Researcher: The target is the RCK C-terminal domain of the uncharacterized transporter RB4869 from Rhodopirellula baltica.

Target sequence: GQSSAEIAESNSIGRRVVRIANPVVSGKRPSDIVAFADSPCQMSRVQREGRWRPTPPDYQFEIGDDVMLVGGASEIRRVSETLGE

Starting antibody Fv: VH: QVQLQQSGTELKKPGASVKISCKATGYTYTDDLMEWIKQRPGHGLEWIGEILPAHGLTNYNENFKGKATFTANTSSNTVYMQLSSLTSEDSAVYYCARGDFFGELGYWGQGTLVTVSA VL: DIVMTQSQKFMSTSVGDRVSVTCKASQNIFGFLAWYQEKPGQSPKTLIYSASTRYSGVPDRFTGSASGTDFTLTITNVQSEDLAEYFCQQYFGNLSTFGGGTKLEIK

Computed backbone of the complex, before any changes:
Amino acid sequence: GQSSAEIAESNSIGRRVVRIANPVVSGKRPSDIVAFADSPCQMSRVQREGRWRPTPPDYQFEIGDDVMLVGGASEIRRVSETLGE
Amino acid sequence: QVQLQQSGTELKKPGASVKISCKATGYTYTDDLMEWIKQRPGHGLEWIGEILPAHGLTNYNENFKGKATFTANTSSNTVYMQLSSLTSEDSAVYYCARGDFFGELGYWGQGTLVTVSA
Amino acid sequence: DIVMTQSQKFMSTSVGDRVSVTCKASQNIFGFLAWYQEKPGQSPKTLIYSASTRYSGVPDRFTGSASGTDFTLTITNVQSEDLAEYFCQQYFGNLSTFGGGTKLEIK
């Protein structure tokens, strides 16, 4: 199906901006989330109130943040679903 | 500090292939992207593509699909770019470069000159 | 693809001057823009990332700024050592792209 269009993020490396919307992750660190523990997906950047910056080492999810995920298409999709895309 | 050491100058004939290495030292970046850039006089810088070595994932500029192939040996912190079916258009300096997961190129190799001539 | 345009291929200036190198993106890149300096015979060096953040060790006379899709590298108090070619690069998309470069000559 059209899920394969996300795999067409060319030769398996994808970058996707995801809005944090799942209240279950609010206030947690990426290391506290099972989806990140099982995934090679990296969170390279975060945007809050229009400002993009490197993800801080001690970042905690907040509803309304945008994050950029880098990794394989299937890992990005799975992590995106957890974060509330 | 991270340093990127590339293999030396290559002199090749049309139709041959070449494999350029890029070894990272200073510390291990198993989860970081490595980028490849081509520079010809008068053509500026062209992004060839990238590899995520720990996962074997790659991404290529469409203009270099079929021309460039990336591989990695993570135990030696080395990535490789192979260029196939060389023509004079492939004569250039080739750089590996690495940044954080932002894609900026904070660390550059010294460059590898490839000359293709009959 | 995201096209990066540096409309000035050559610029000439004098020691002590202020000069601005410009770069335009064909679409929003959310500030994921870097500037590189390439001196003759050397590998490129990173000057600016995230549109306006100086890389470690870069003199504060190099300043990056952005307005929408227009990006500027400003060099104040130009020094003879600033003789170089300057490139912008977007790294927002899956396909990174560079501007065509601007050669700065010091008279």
């Amino acid at each position: 199906g059209q899920s394969s269009a996300e795999i067409a993020e060319s030769n398996s490396i994808g970058r996707r901006v995801v809005r944090i919307a799942n209240p279950v992750v609010s206030g947690k660190r990426p290391s506290d989330i099972v989806a990140f523990a099982d995934s090679p997906c990296q969170m390279s950047r975060v945007q809050r109130e229009g400002r993009w910056r490197p993800t801080p080492p001690d970042y905690q999810f907040e509803i309304g943040d945008d994050v950029m995920l880098v990794g394989g298409a299937s890992e990005i999709r799975r992590v995106s679903e957890t974060l509330g895309e | 500090q991270v340093q990127l050491q590339q293999s030396g100058t290559e002199l090749k004939k049309p139709g041959a292939s070449v494999k350029i290495s890029c070894k990272a030292t200073g510390y291990t970046y198993t989860d970081d992207l490595m980028e490849w850039i081509k520079q010809r006089p008068g053509h500026g810088l062209e992004w060839i593509g990238e590899i995520l070595p720990a996962h074997g994932l790659t991404n290529y500029n469409e203009n270099f699909k079929g021309k460039a192939t990336f591989t990695a040996n993570t135990s030696s912190n080395t990535v490789y770019m192979q260029l196939s079916s060389l023509t004079s258009e492939d004569s250039a300096v080739y750089y590996c470069a690495r940044g954080d997961f932002f894609g900026e190129l904070g660390y550059w190799g010294q460059g590898t000159l490839v000359t293709v001539s009959a | 693809d995201i096209v990066m345009t540096q409309s000035q291929k050559f610029m000439s200036t004098s020691v002590g001057d202020r000069v601005s190198v410009t770069c335009k993106a064909s679409q929003n890149i959310f500030g994921f823009l870097a500037w590189y300096q390439e001196k003759p015979g050397q590998s490129p060096k990173t000057l600016i990332y995230s549109a306006s953040t100086r890389y470690s060790g870069v003199p504060d006379r190099f300043t990056g700024s952005a307005s929408g899709t227009d990006f500027t590298l400003t060099i104040t108090n130009v020094q003879s050592e600033d003789l170089a070619e300057y490139f912008c690069q977007q790294y927002f998309g899956n396909l990174s792209t560079f501007g065509g470069g601007t050669k700065l000559e010091i008279k």

Modeller: All the structures and binding outcomes here are computational predictions, and none has been measured.

Researcher: Numbering sequentially along each chain, the first step changes heavy-chain histidine 55 to tyrosine and light-chain phenylalanine 30 to asparagine. What happens?

Modeller: Predicted binding is essentially unchanged, so the starting design remains the reference for comparison. Tyr55 keeps the histidine's contact with target Pro40 and also rests against Ser39, hydrogen bonding to its backbone. The smaller Asn30 still meets target Trp52. Heavy-chain Phe101 loses target Val70, which may offset any gain.

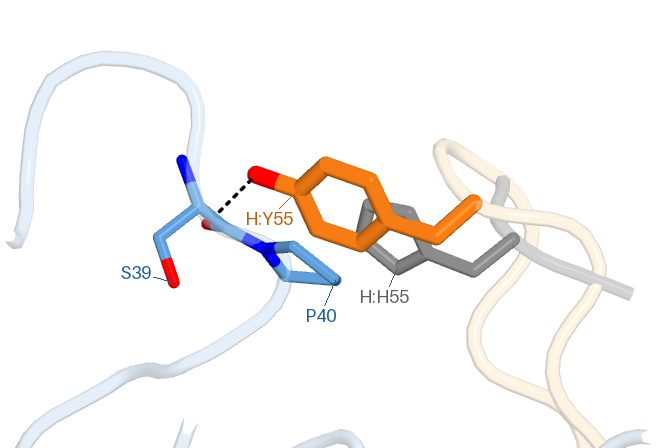
Heavy-chain histidine 55 to tyrosine near target Ser39 and Pro40, with the old side chain gray, the new one orange and target residues blue. Throughout, dashed lines are the polar contacts of just the one model drawn; a bond that most other predictions lack is treated as absent in the text.

Researcher: What about light-chain serine 50 to aspartate with light-chain asparagine 94 to aspartate?

Modeller: Predicted binding is improved, and this becomes the reference. Ser50 has no stable contact, whereas Asp50 lies against target Pro54. Asp94 gives up the asparagine's hydrogen bond to the target Arg15 backbone. Heavy-chain Leu52 also loses target Ile13, and light-chain Phe92 loses target Met68, so the contacts do not readily explain the gain. Negative charge may suit this arginine-rich surface, but neither change can be credited alone.

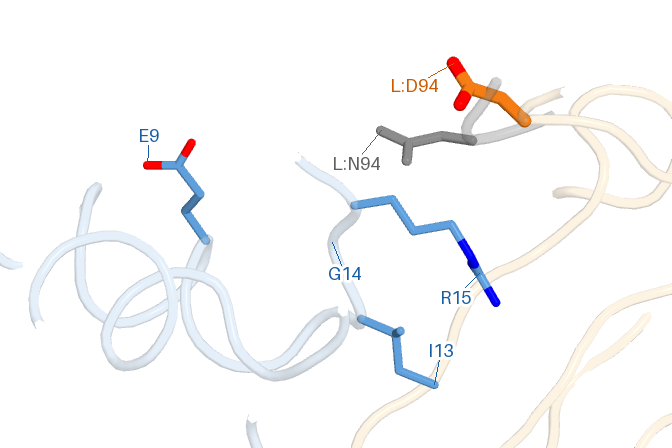
Light-chain asparagine 94 to aspartate, with target Glu9, Ile13, Gly14 and Arg15.

Researcher: Next, in the light chain, phenylalanine 32 to glutamate and phenylalanine 92 to leucine?

Modeller: Predicted binding is greatly reduced, and both are discarded. In the reference, Phe32 nestles among target Arg45, Trp52, Arg53 and Pro54, while Phe92 touches Trp52 and hydrogen bonds to Arg45 through its backbone. The variant cannot be placed reliably, so its contacts are unknown. Glutamate may be a poor substitute for a broad aromatic face even near arginines, although the leucine could also contribute.

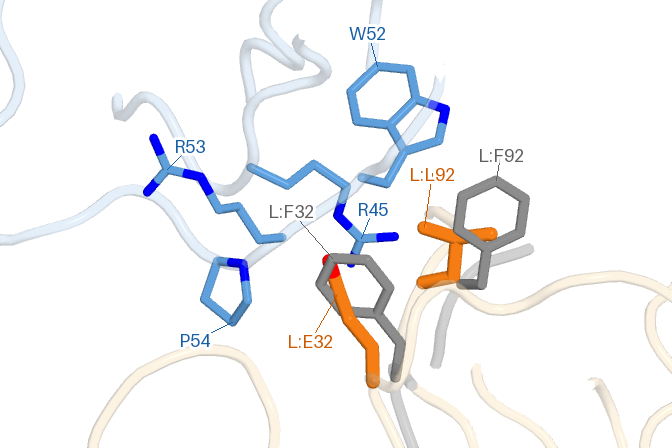
Light-chain phenylalanine 32 to glutamate and phenylalanine 92 to leucine, overlaid on the earlier pose with target Arg45, Trp52, Arg53 and Pro54.

Researcher: And heavy-chain histidine 55 to tyrosine by itself?

Modeller: That leaves predicted binding about unchanged, and the reference stands. Either ring lies against target Pro40, suggesting that histidine already supplies the useful surface. Heavy-chain Leu52 regains target Ile13, while the light-chain Phe92 backbone loses its hydrogen bond to target Arg45.

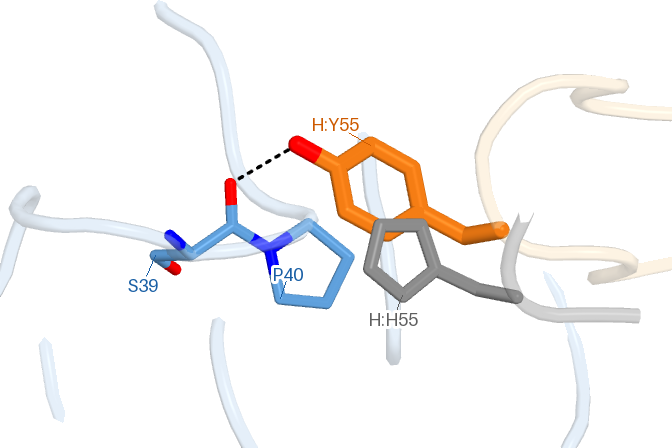
Heavy-chain histidine 55 to tyrosine beside target Ser39 and Pro40.

Researcher: How does light-chain phenylalanine 92 to isoleucine fare?

Modeller: Predicted binding is roughly unchanged, so Phe92 stays. Ile92 only grazes target Arg15 and Met68, giving up the Trp52 contact and the backbone hydrogen bond to Arg45. Among other adjustments, heavy-chain Glu104 gains a salt bridge with target Arg45, and light-chain Phe32 loses target Arg53 and Pro54. The ring at 92 appears dispensable, which casts more suspicion on position 32 in the earlier pair.

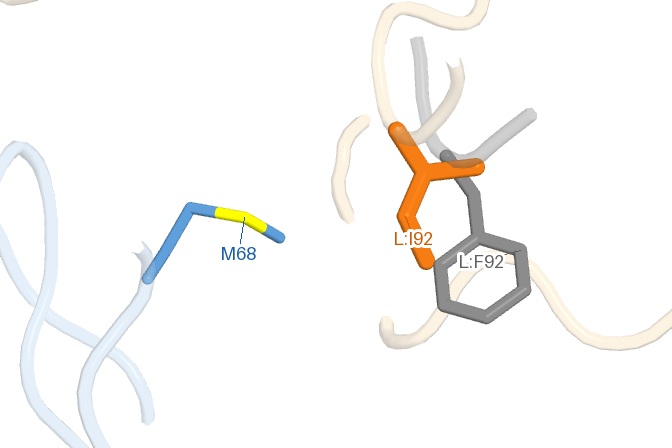
Light-chain phenylalanine 92 to isoleucine near target Met68, with the old binder overlaid on the new pose.

Researcher: What follows from heavy-chain leucine 57 to threonine plus light-chain phenylalanine 32 to tyrosine?

Modeller: Predicted binding is sharply reduced, and neither is kept. Leu57 normally covers target Asn11 and Ile13, and Phe32 occupies the patch around target Trp52. No dependable pose emerges for the variant. Threonine offers less nonpolar reach, and tyrosine adds a hydroxyl that needs room and a partner, so either could be responsible.

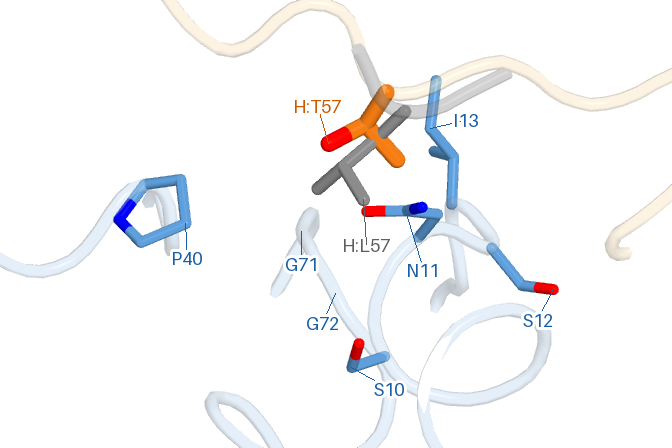
Heavy-chain leucine 57 to threonine, with target residues including Asn11, Ile13 and Pro40.

Researcher: In the heavy chain, what about leucine 52 to proline and phenylalanine 102 to asparagine?

Modeller: This pair greatly reduces predicted binding and is dropped. In the reference, Leu52 just brushes target Ile13 and Pro40, while Phe102 presses against target Ser44 and Pro54. The variant has no trustworthy placement. Asparagine removes a large hydrophobic surface, and proline could distort its loop, but their effects are not separated.

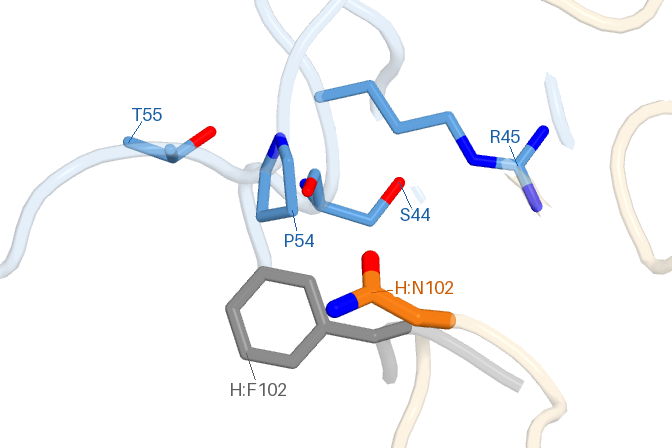
Heavy-chain phenylalanine 102 to asparagine, with target Ser44, Arg45, Pro54 and Thr55.

Researcher: Suppose heavy-chain histidine 55 to aspartate accompanies light-chain phenylalanine 32 to tyrosine?

Modeller: Predicted binding is again far reduced, leaving the reference in place. His55 ordinarily meets target Pro40 and Phe32 the target's Trp52 patch, but the new contacts are too uncertain to describe. Tyr32 is now common to two large losses, which suggests that its hydroxyl is unwelcome. Still, replacing the ring at 55 with a short acid could hurt independently.

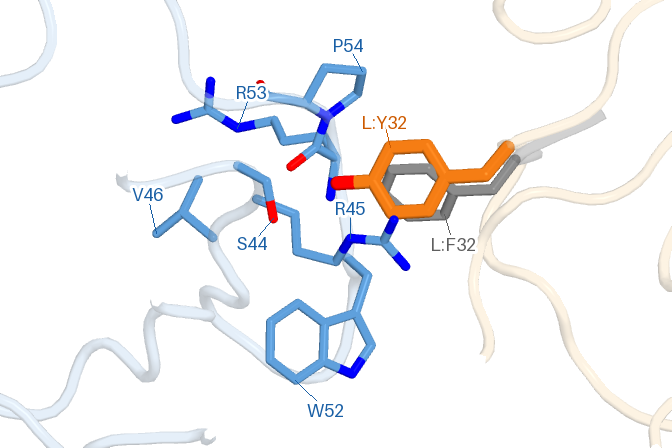
Light-chain phenylalanine 32 to tyrosine, overlaid on the earlier pose with target residues including Arg45, Trp52, Arg53 and Pro54.

Researcher: What do light-chain phenylalanine 30 to glutamate and light-chain aspartate 50 to serine do?

Modeller: They leave predicted binding much reduced, so neither carries forward. The reference has Phe30 against target Trp52 and Asp50 against target Pro54, while the variant lacks a reliable pose. A charge beside the tryptophan may be unfavorable, or restoring serine may undo part of the earlier gain.

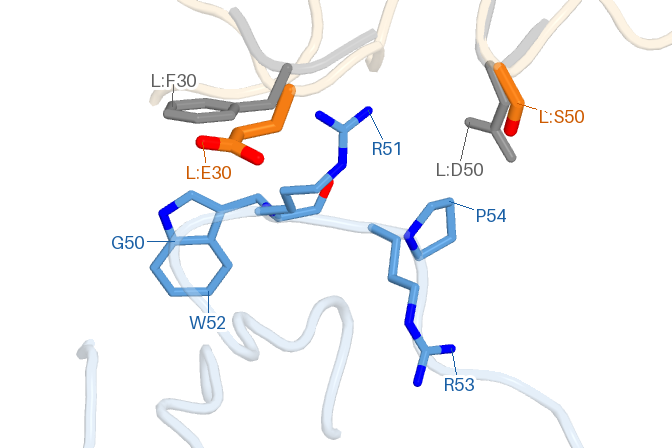
Light-chain phenylalanine 30 to glutamate and aspartate 50 to serine, overlaid on the earlier pose with target Gly50 through Pro54.

Researcher: How about heavy-chain phenylalanine 101 to glutamine with light-chain glycine 31 to glutamine?

Modeller: Predicted binding is improved, making this the reference. Phe101 lies against target Gln42 and Val70; Gln101 lets go of Val70 but adds a hydrogen bond to Gln42. Where Gly31 has no lasting contact, Gln31 rests on target Trp52 and hydrogen bonds to its backbone. Glutamine's reach and amide group plausibly suit both sites, though the credit cannot be divided.

The pose also shifts. In the heavy chain, the Asp31 backbone bonds to target Gln42, and Leu33 and Leu52 meet target Ile13, while Thr58 loses its backbone bond to Ile13. Light-chain Phe32 releases target Arg53 and Pro54.

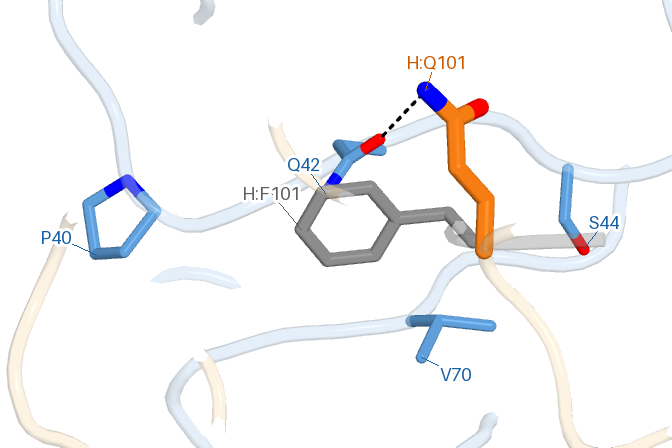
Heavy-chain phenylalanine 101 to glutamine, with target Pro40, Gln42, Ser44 and Val70.

Researcher: And heavy-chain glycine 103 to threonine?

Modeller: This improves predicted binding and joins the reference. Gly103 skims target Arg15, and Thr103 merely skims target Arg45. Neighboring Phe102 gains target Gln42 but loses its Arg45 contact and its backbone hydrogen bond to Arg15, while heavy-chain Gln101 loses its hydrogen bond to Gln42. These contacts do not explain the gain. Perhaps replacing a flexible glycine steadies the loop.

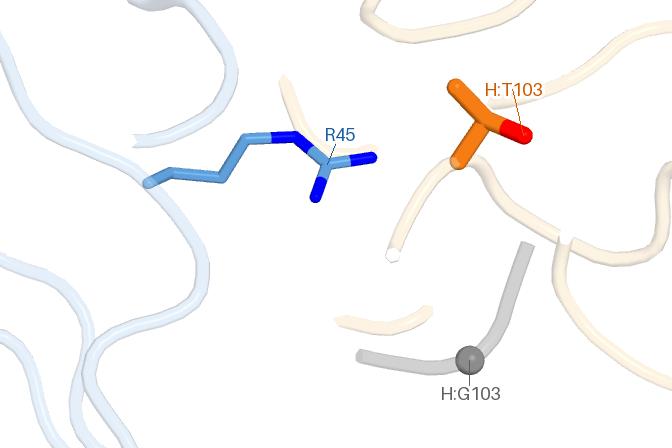
Heavy-chain glycine 103 to threonine near target Arg45, with the old binder overlaid on the new pose.

Researcher: What does light-chain phenylalanine 30 to asparagine do alone?

Modeller: Predicted binding is practically unchanged, and Phe30 is retained. Both side chains make only glancing contact with target Val17 and Trp52, and light-chain Phe92 loses Val17. Position 30 seems peripheral enough to accept a small, neutral amide.

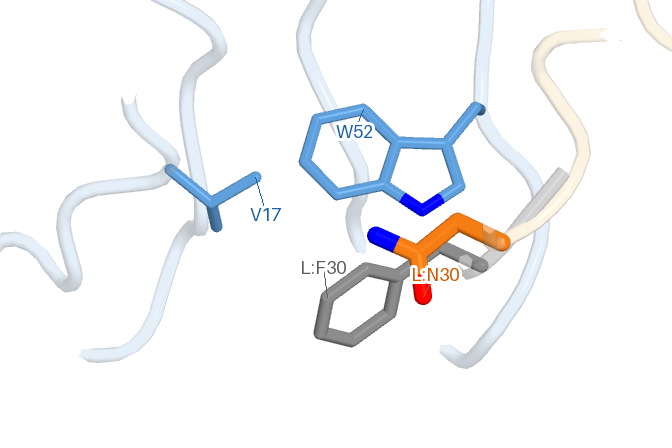
Light-chain phenylalanine 30 to asparagine beside target Val17 and Trp52.

Researcher: What about heavy-chain aspartate 100 to proline?

Modeller: Predicted binding is improved, giving a new reference. Asp100 has no persistent contact, but the Pro100 backbone hydrogen bonds to target Arg45. Adjacent Gln101 now settles against target Ser44 and Val70 and hydrogen bonds to Ser44. Proline restricts backbone rotation, so it may hold the loop in a shape that fits this strand. Negative charge is evidently not favored everywhere.

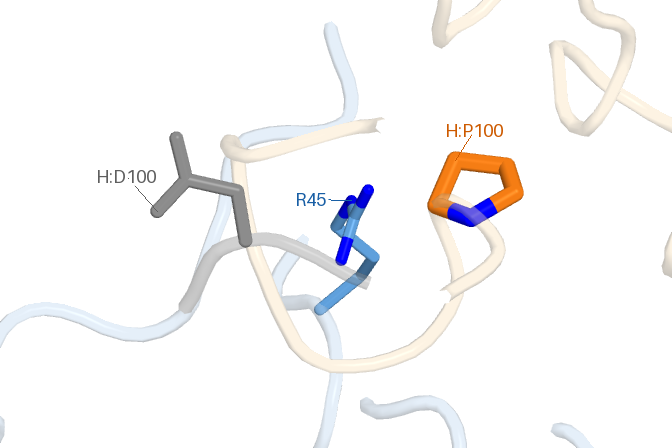
Heavy-chain aspartate 100 to proline near target Arg45, with the old binder overlaid on the new pose.

Researcher: And light-chain aspartate 50 to lysine?

Modeller: Predicted binding is severely reduced, so Asp50 stays. In the current reference it lies against target Arg45 and forms a salt bridge with it. The lysine variant yields no convincing pose. The likely cause is that a longer, positive side chain turns attraction to the arginine into repulsion.

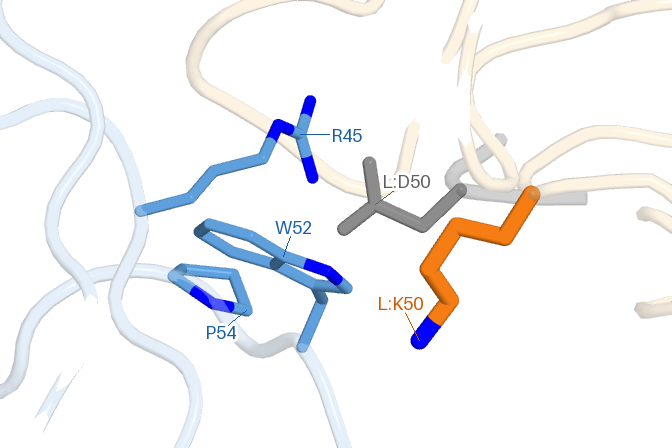
Light-chain aspartate 50 to lysine, with target Arg45, Trp52 and Pro54.

Researcher: What happens with heavy-chain leucine 52 to isoleucine and heavy-chain histidine 55 to tyrosine?

Modeller: Predicted binding is about unchanged, and the reference holds. Ile52 preserves the contact with target Ile13, and Tyr55 the one with target Pro40, while heavy-chain Leu57 adds target Gly71. Exchanging one aliphatic group or ring for another seems to serve equally well here.

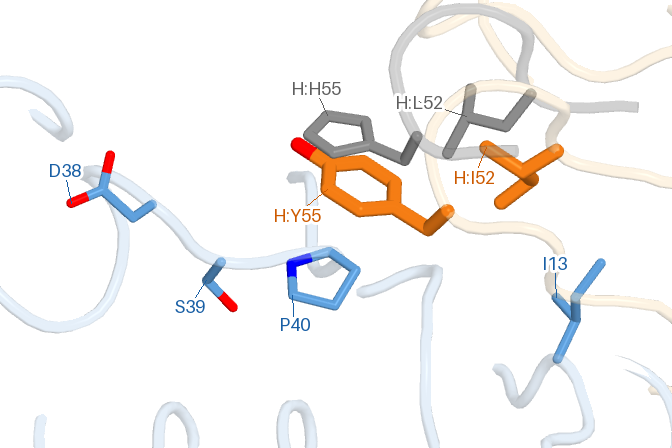
Heavy-chain histidine 55 to tyrosine and leucine 52 to isoleucine, with target Ile13, Asp38, Ser39 and Pro40.

Researcher: Which design is best overall?

Modeller: The current reference, whose predicted binding is greatly improved over the start and whose interface is modelled with confidence. It carries heavy-chain Pro100, Gln101 and Thr103, with light-chain Gln31, Asp50 and Asp94.

Final design: VH: QVQLQQSGTELKKPGASVKISCKATGYTYTDDLMEWIKQRPGHGLEWIGEILPAHGLTNYNENFKGKATFTANTSSNTVYMQLSSLTSEDSAVYYCARGPQFTELGYWGQGTLVTVSA VL: DIVMTQSQKFMSTSVGDRVSVTCKASQNIFQFLAWYQEKPGQSPKTLIYDASTRYSGVPDRFTGSASGTDFTLTITNVQSEDLAEYFCQQYFGDLSTFGGGTKLEIK

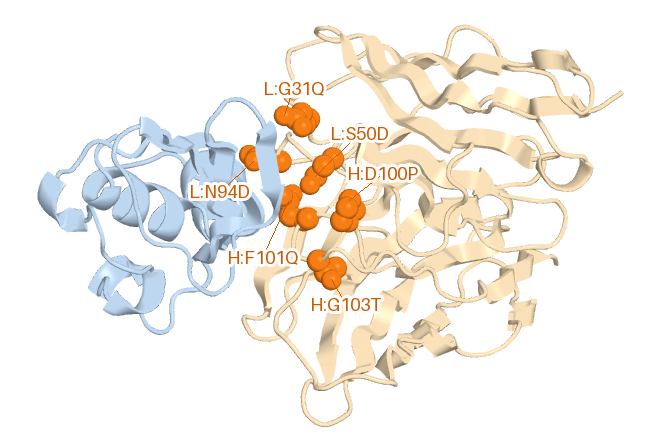
The final complex, with the target pale blue, the binder pale orange and side chains that differ from the start as orange spheres.

Researcher: What does this target want from a binder?

Modeller: The predictions favor acids placed to meet particular arginines: light-chain Asp50 at target Arg45, and heavy-chain Glu50, never varied here, at target Arg15. Light-chain Asp94 ends up hydrogen bonding with Arg15 too. Around target Trp52, they favor light-chain Phe32 for aromatic contact and Gln31 for reaching the backbone.

In the heavy chain, the favored loop has Pro100 and Thr103, probably for shape, flanking a hydrogen-bonding Gln101 and an aromatic Phe102 over target Gln42, Ser44 and Val70. Aliphatic side chains at heavy-chain 52 and 57 cover target Ile13, and a ring at 55 meets target Pro40. Light-chain 30 tolerates asparagine, and 92 tolerates isoleucine.

The clearest thing to avoid is lysine at light-chain 50. The predictions also caution against replacing light-chain Phe32, even with tyrosine, putting acids at light-chain 30 or heavy-chain 55, putting proline at heavy-chain 52, or making heavy-chain 57 or 102 small and polar, though these warnings rest on paired changes.